# Mutating a minibinder against a DUF2218 domain protein

A lone tryptophan sat among histidines, arginines and lysines in a largely helical site on the target, a DUF2218 domain-containing protein from Gammaproteobacteria. Mutants of a 92-residue minibinder were each compared with the baseline, the best design up to that point. All structures and effects on binding were computed by a predictive model, and none was measured.

Target sequence: MPVSTASATIATTDASRLIKRLCTHWAHKLEVEFDATQARIAFDAHTVARLSAGASALEARIEAPDEARLRRYQDVVANHLHRMARGETLEIGWQPGTRAD

Starting binder: SKELLRRLLAALEEAAERGEEIGKVAEEIRRVLRSSDDADDPDGPDDPARIFEKYGILDLYYFYLEHGEEASAEELIERFEEAEERVRERLQ

The two are predicted to dock like this:
Amino acid sequence: MPVSTASATIATTDASRLIKRLCTHWAHKLEVEFDATQARIAFDAHTVARLSAGASALEARIEAPDEARLRRYQDVVANHLHRMARGETLEIGWQPGTRAD
Amino acid sequence: SKELLRRLLAALEEAAERGEEIGKVAEEIRRVLRSSDDADDPDGPDDPARIFEKYGILDLYYFYLEHGEEASAEELIERFEEAEERVRERLQ
Repeated sequence: MPVSTASATIATTDASRLIKRLCTHWAHKLEVEFDATQARIAFDAHTVARLSAGASALEARIEAPDEARLRRYQDVVANHLHRMARGETLEIGWQPGTRAD
Repeated sequence: SKELLRRLLAALEEAAERGEEIGKVAEEIRRVLRSSDDADDPDGPDDPARIFEKYGILDLYYFYLEHGEEASAEELIERFEEAEERVRERLQ
């Protein structure tokens, strides 16, 4: 099934901390799996965010069943990352992806 | 899992024995634990971060997210007890 995707490379030296904050924050209402370097957050059966921590960046990818949901969850993820990055300014620029095979 | 949110609530409830304003925070977090999740609005009014922000103690929520697993219950309770006046001032 085709899906709509978007990704962002977010400059930060605290990517693992952002993963921990974000996933711990959502663990009571969403299905989340994470460790210090990887995260999978299921917003619903067809809408998923994946995070990867590097030394100088957090990589974020969102897959959704259509572009309207994709844009909504881009905003949801970005707003939460800004909130969890207390004291650090994040620049989040989503790049549209190709259809996932 | 809801276990971390339940642990947060337990510390808030214990602190609320000595502080009426922290009791308001505890009640709102208890409501989050009882409510059905709405996956279409993960940023809704039942968001613990929004609750702590409303009462002017968002820093304690971030502390909990980062250190709650390592902090003892006594450390958590003490921090919430010390926040009573901050919550009172925020509500005025």

## D46N + E66D

Once D46N + E66D was made, the binder was predicted to grip the target far more tightly than the starting design, which the model could not place reliably. Binder Asp66, on helix 4, lay against target Arg17, formed a salt bridge with Arg21 and made a backbone hydrogen bond to Lys20. Binder Asn46, in a loop, only grazed target Lys29. Aspartate suited these basic neighbours, but neither mutation was tested alone. Both entered the baseline.

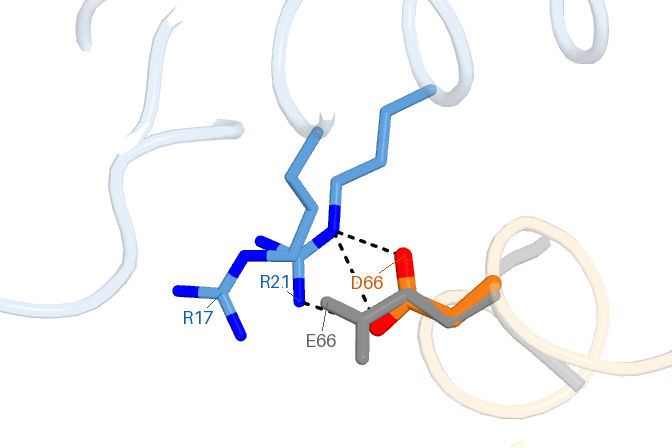
E66D beside target Arg17 and Arg21, with the old side chain gray, the new one orange and target residues blue. These views use one predicted model apiece and draw its polar contacts as dashes; only those that persist from model to model count as bonds in the text.

## L5H

With L5H, predicted affinity fell sharply. Leu5, on binder helix 1, had rested on target His28. Histidine kept that contact and added packing and a hydrogen bond to the backbone at target Thr24. However, binder Ser1, Lys2 and Tyr61 lost their respective contacts with target Ala27, His28 and His25, which may have outweighed the gain.

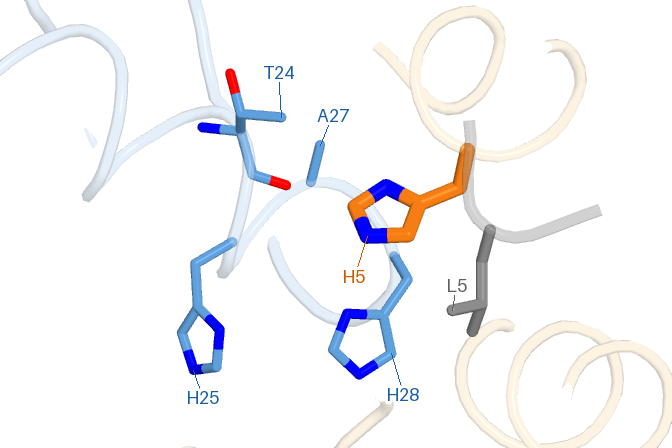
L5H with target Thr24, His25, Ala27 and His28.

## L65S

In the L65S mutant, modelled binding was much weaker than in the baseline. Leu65, on binder helix 4, had nestled against target Arg21, Thr24 and His25. With serine, no dependable arrangement emerged, probably because a small polar group could not replace that packing.

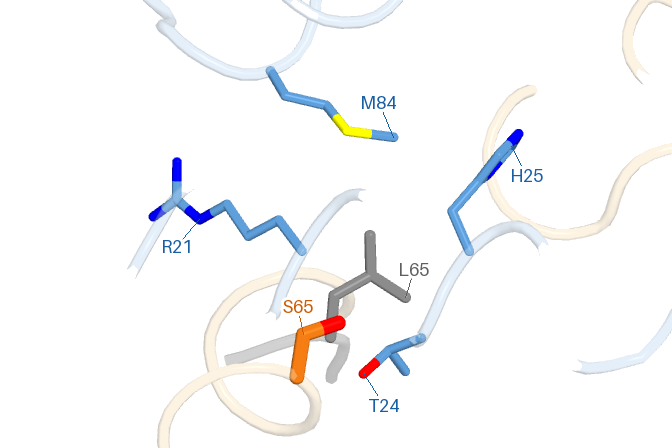
L65S with target Arg21, Thr24, His25 and Met84.

## L65V

Carrying L65V, the modelled complex appeared far less stable than the baseline. Valine still touched target Arg21 and Thr24 but missed His25. Binder Tyr61 and Asp66 also lost packing, and Glu70 lost its salt bridge to target Lys20. Being hydrophobic was apparently insufficient without leucine's reach.

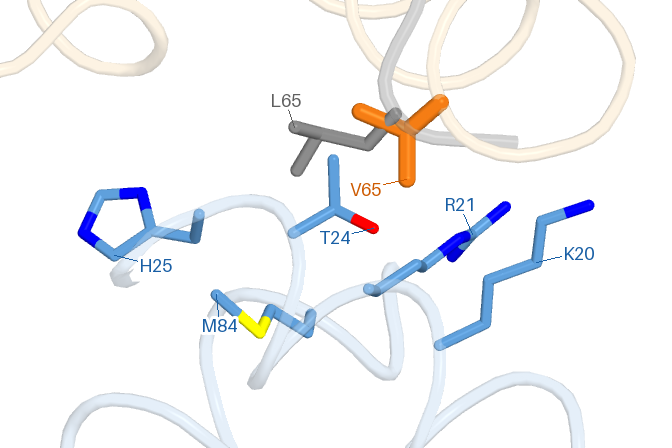
L65V with target Lys20, Arg21, Thr24, His25 and Met84.

## D40N + D43L

After D40N + D43L, the binder's expected grip was far looser. In the binder's loop, Asp40 had lacked a steady partner, while Asp43 had leaned on target His80. The mutant could not be placed with confidence. Removing two negative charges near a basic surface may have hurt, but the mutations' effects could not be separated.

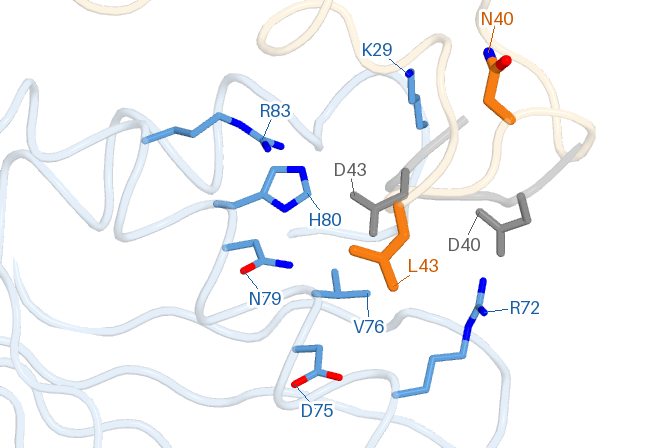
D40N + D43L with nearby target residues, including Lys29, Val76, His80 and Arg83.

## L65Q

With L65Q, computed affinity dropped steeply. Glutamine hydrogen-bonded to target Arg86 and the backbone of Arg21, but gave up leucine's packing on Thr24 and His25. Binder Tyr61 and Tyr62 also came away from target His25 and Met84, respectively. New contacts elsewhere, including salt bridges to target Arg83 and Arg86, seemingly could not compensate.

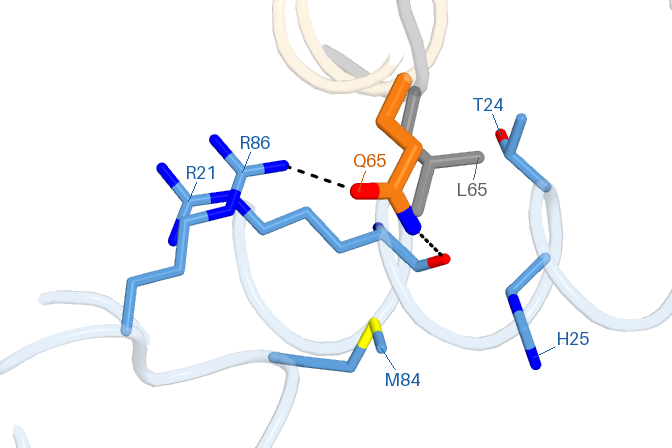
L65Q with target Arg21, Thr24, His25, Met84 and Arg86.

## L65W

The L65W mutant was predicted to bind far more weakly than the baseline. Leucine's fit against target Arg21, Thr24 and His25 gave way to an uncertain placement of the whole binder. Tryptophan offered ample nonpolar surface but was perhaps too bulky.

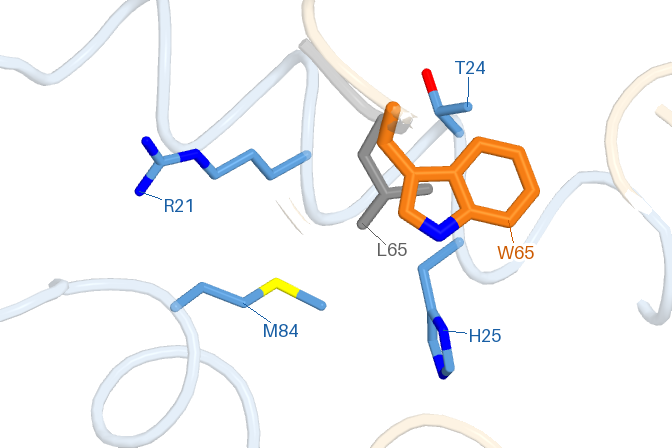
L65W with target Arg21, Thr24, His25 and Met84.

## L65E

Carrying L65E, the complex appeared much less stable in the model, which found no convincing binding mode. Glutamate could in principle have paired with target Arg21, but putting a charge where leucine had packed was probably costly. The baseline kept Leu65.

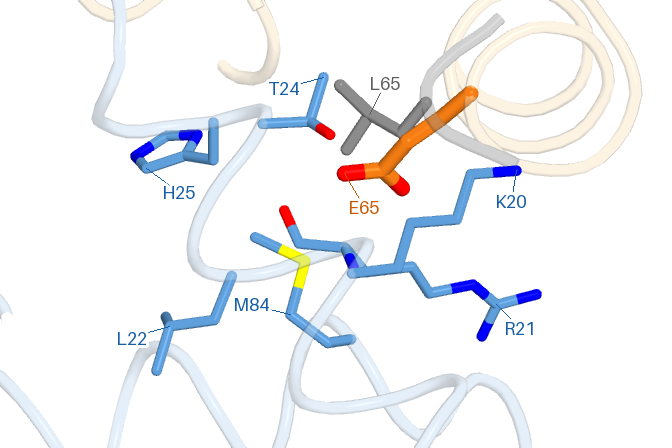
L65E amid target residues including Arg21, Thr24, His25 and Met84.

## S1W

Once S1W was made, the binder was expected to hold the target far more loosely. Its N-terminal Ser1 had shared a backbone-to-backbone hydrogen bond with target Ala27, whereas the mutant had no reliable position. That bond needed no particular side chain, but a large ring may have obstructed the close approach.

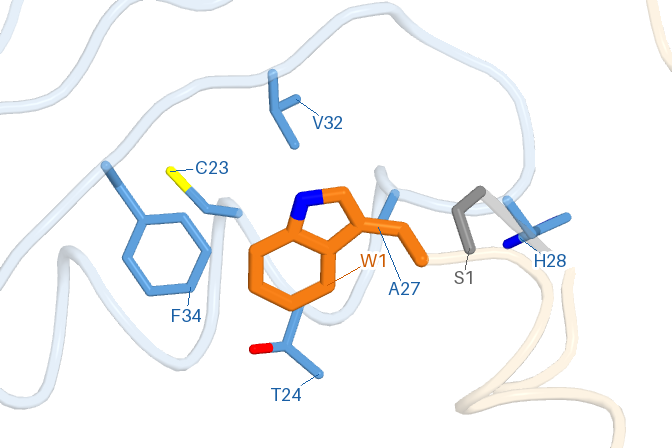
S1W overlaid on the baseline pose, near target Thr24, Ala27 and His28.

## P42I + D59Y

With P42I + D59Y, predicted affinity fell a long way. Pro42, in the binder's loop, had lain against target Trp26, Phe43, Tyr73 and Val76, while Asp59 on binder helix 4 had only brushed target Arg86. No trustworthy complex emerged. Losing proline's rigid ring at a hydrophobic patch was a plausible cause, though D59Y may have contributed.

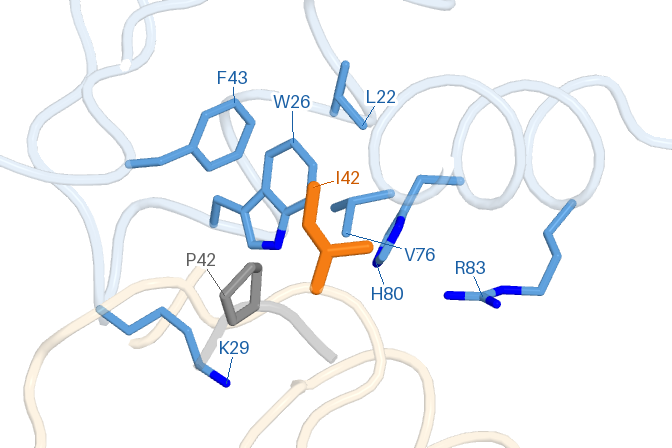
P42I overlaid on the baseline pose, near target Trp26, Phe43 and Val76.

## L5Y + D40V

In the L5Y + D40V mutant, computed binding was far weaker than in the baseline. The pair replaced the binder's leucine on target His28 and its unengaged loop aspartate, and left the docking uncertain. Tyrosine may have crowded helix 1, but neither mutation was isolated.

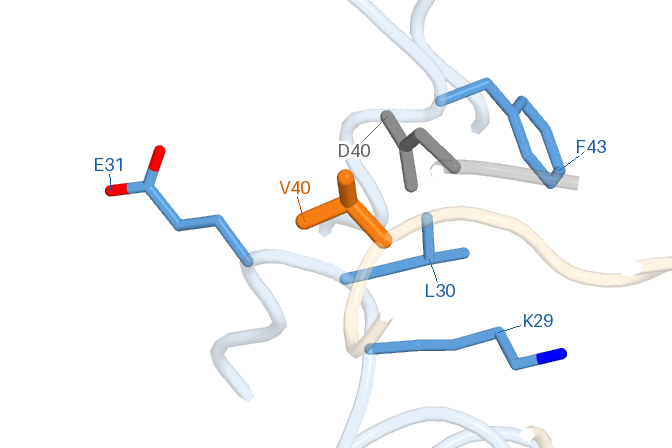
D40V overlaid on the baseline pose, with target Lys29, Leu30, Glu31 and Phe43.

## D47Q + Y62V

Carrying D47Q + Y62V, the predicted complex looked far less stable. Binder loop residue Asp47 had scarcely reached target His25. Tyr62, on binder helix 4, had packed against target Met84 and Arg86 and hydrogen-bonded to the backbone of Arg83. The mutant's placement was unresolved, and the lost charge, the shorter side chain or both could have been responsible.

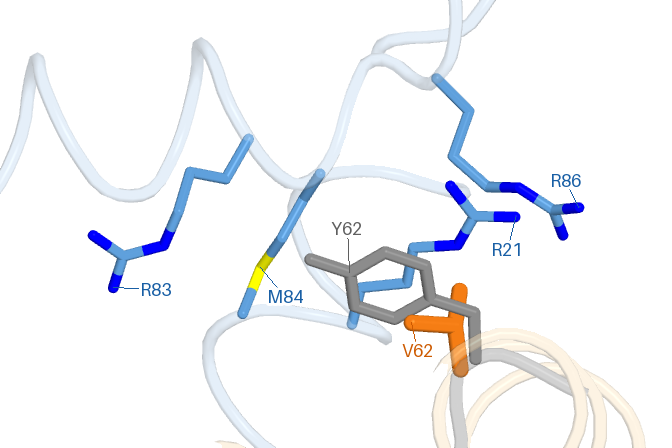
Y62V overlaid on the baseline pose, with target Arg21, Arg83, Met84 and Arg86.

## D40F

Once D40F was made, the binder was predicted to grip more tightly than the baseline. Where aspartate had made no lasting contact, Phe40 reached from the loop onto target Trp26, Lys29 and Leu30. Its ring probably suited their nonpolar surfaces, including lysine's hydrocarbon stem. Binder Lys2 gained a hydrogen bond to the backbone of target His28, although it neared the like charge of Lys29, and binder Ser35 gained a backbone hydrogen bond to that lysine.

The earlier mutations at position 40 had each come with a second change, so they had revealed little about the position itself. D40F joined the baseline.

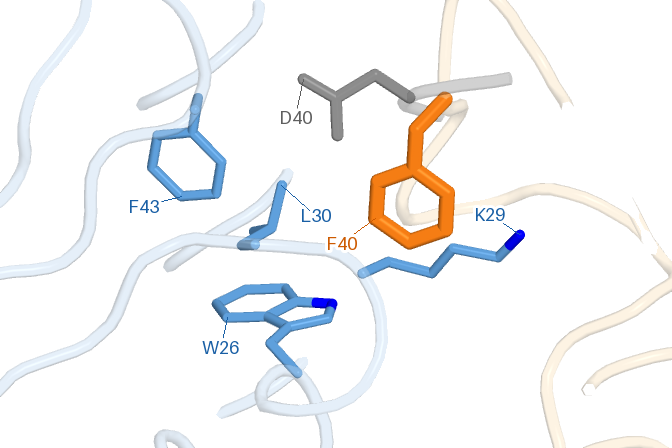
D40F with target Trp26, Lys29, Leu30 and Phe43.

## L5K

With L5K, modelled affinity fell greatly. Lysine still touched target His28, but binder Ser1 lost its hydrogen bond to target Ala27, and binder Lys2 let go of His28. As with L5H, this suggested that leucine helped seat the binder's N-terminus.

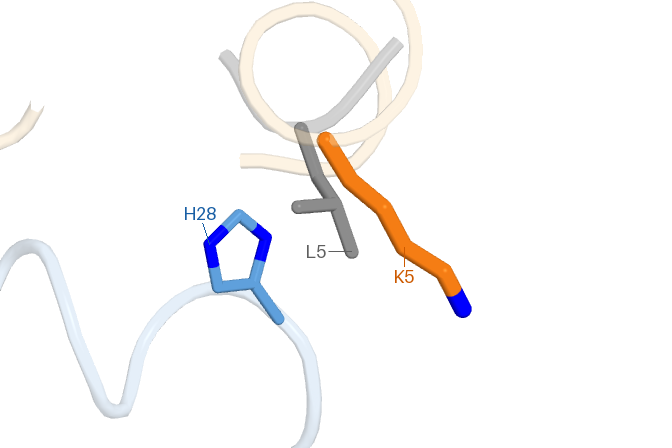
L5K with target His28.

## K2E

In the K2E mutant, predicted binding was much weaker. Lys2, on binder helix 1, had sat near target Lys29, so reversing its charge might have relieved repulsion. Yet it had also packed against target His28 and bonded to its backbone. With glutamate the model could not settle on a pose, suggesting that lysine's contacts mattered more.

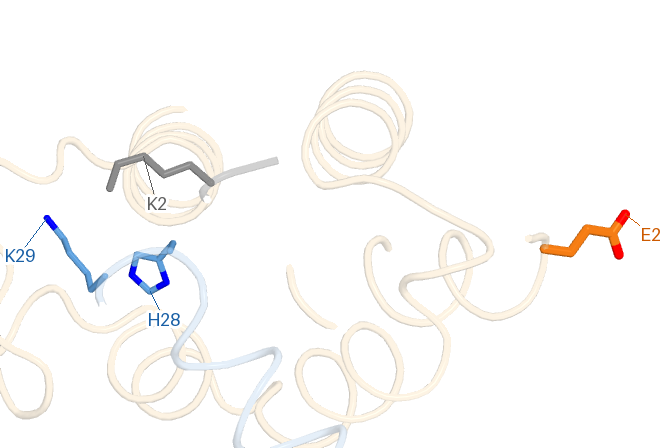
K2E overlaid on the baseline pose, with target His28 and Lys29.

## D66E

Carrying D66E, the computed complex appeared far less stable than the baseline. Glutamate retained aspartate's interactions with target Arg17, Lys20 and Arg21, and only binder Lys2's hydrogen bond to target His28 disappeared. The contacts did not explain so large a drop, but this reversion did isolate a preference for aspartate at position 66.

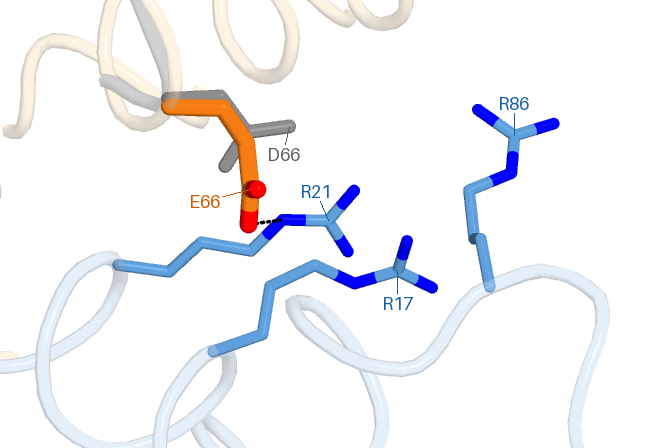
D66E with target Arg17, Arg21 and Arg86.

## Y62D

After Y62D, the binder's expected grip was tighter than the baseline's. Tyrosine had touched target Arg21 and Met84 and bonded to the backbone of Arg83. Aspartate stayed against Arg21 and formed a salt bridge with Arg86, so charge pairing plausibly helped, something the earlier valine could not offer.

Binder Val32 and Ser36 also gained contact with target His28, and binder Phe40 reached target Phe43. Binder Lys2 and Ser35 lost their hydrogen bonds, while Lys2 moved clear of target Lys29. Y62D was carried forward.

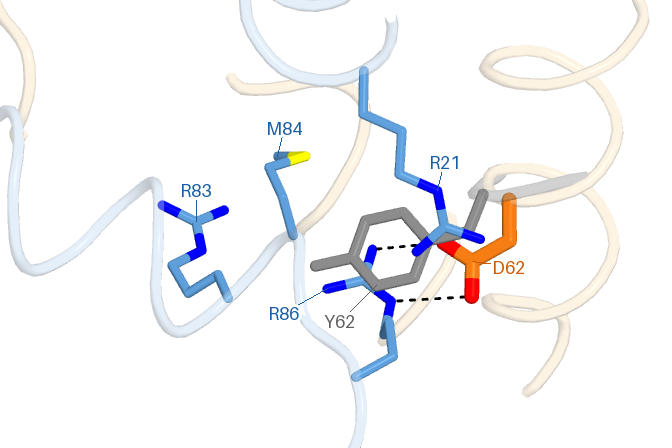
Y62D with target Arg21, Arg83, Met84 and Arg86.

## S36E + D47N

With S36E + D47N, predicted affinity fell heavily. Ser36, on binder helix 2, had fitted against target His28 and Lys29, whereas glutamate found no steady partner. Binder position 47 traded a salt bridge with target Arg83 for a hydrogen bond to His25. Despite new salt bridges elsewhere, packing on target His28 and Thr24 thinned, a possible cause that could not be assigned to either mutation.

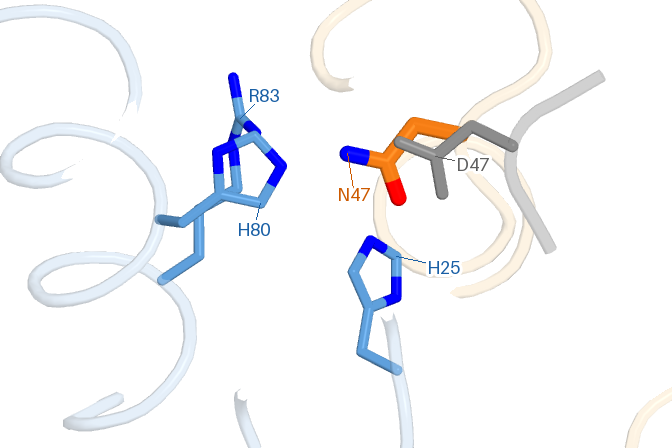
D47N with target His25, His80 and Arg83.

## The resulting design

The best design overall carried D40F + D46N + Y62D + E66D. It had a confidently modelled interface and was predicted to bind far better than the start.

Final binder: SKELLRRLLAALEEAAERGEEIGKVAEEIRRVLRSSDDAFDPDGPNDPARIFEKYGILDLYDFYLDHGEEASAEELIERFEEAEERVRERLQ

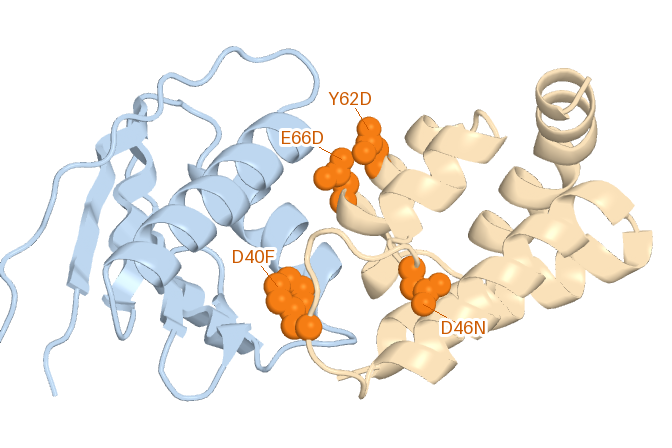
The final complex, with the target pale blue, the binder pale orange and side chains differing from the start as orange spheres.

## What this target wanted from a binder

The predictions favored a helix presenting leucine flanked by acids. Binder Leu65 covered target Arg21, Thr24, His25 and Met84, while binder Asp62, Asp66 and Glu70 paired with the surrounding arginines and lysine. Length seemed to count as well as charge, since position 66 preferred aspartate to glutamate.

They also favored phenylalanine at binder position 40, against the hydrophobic patch around target Trp26, and an N-terminus with Ser1, Lys2 and Leu5 seated at target Ala27 and His28. Binder Ser36, Pro42 and Asp47 looked worth keeping, though they were changed only in double mutants.

The changes to avoid were smaller, bulkier or polar replacements for Leu65, tryptophan at position 1, glutamate at position 2, and polar or charged residues at position 5. At both leucines, new hydrogen bonds did not make up for disturbed packing in the predictions.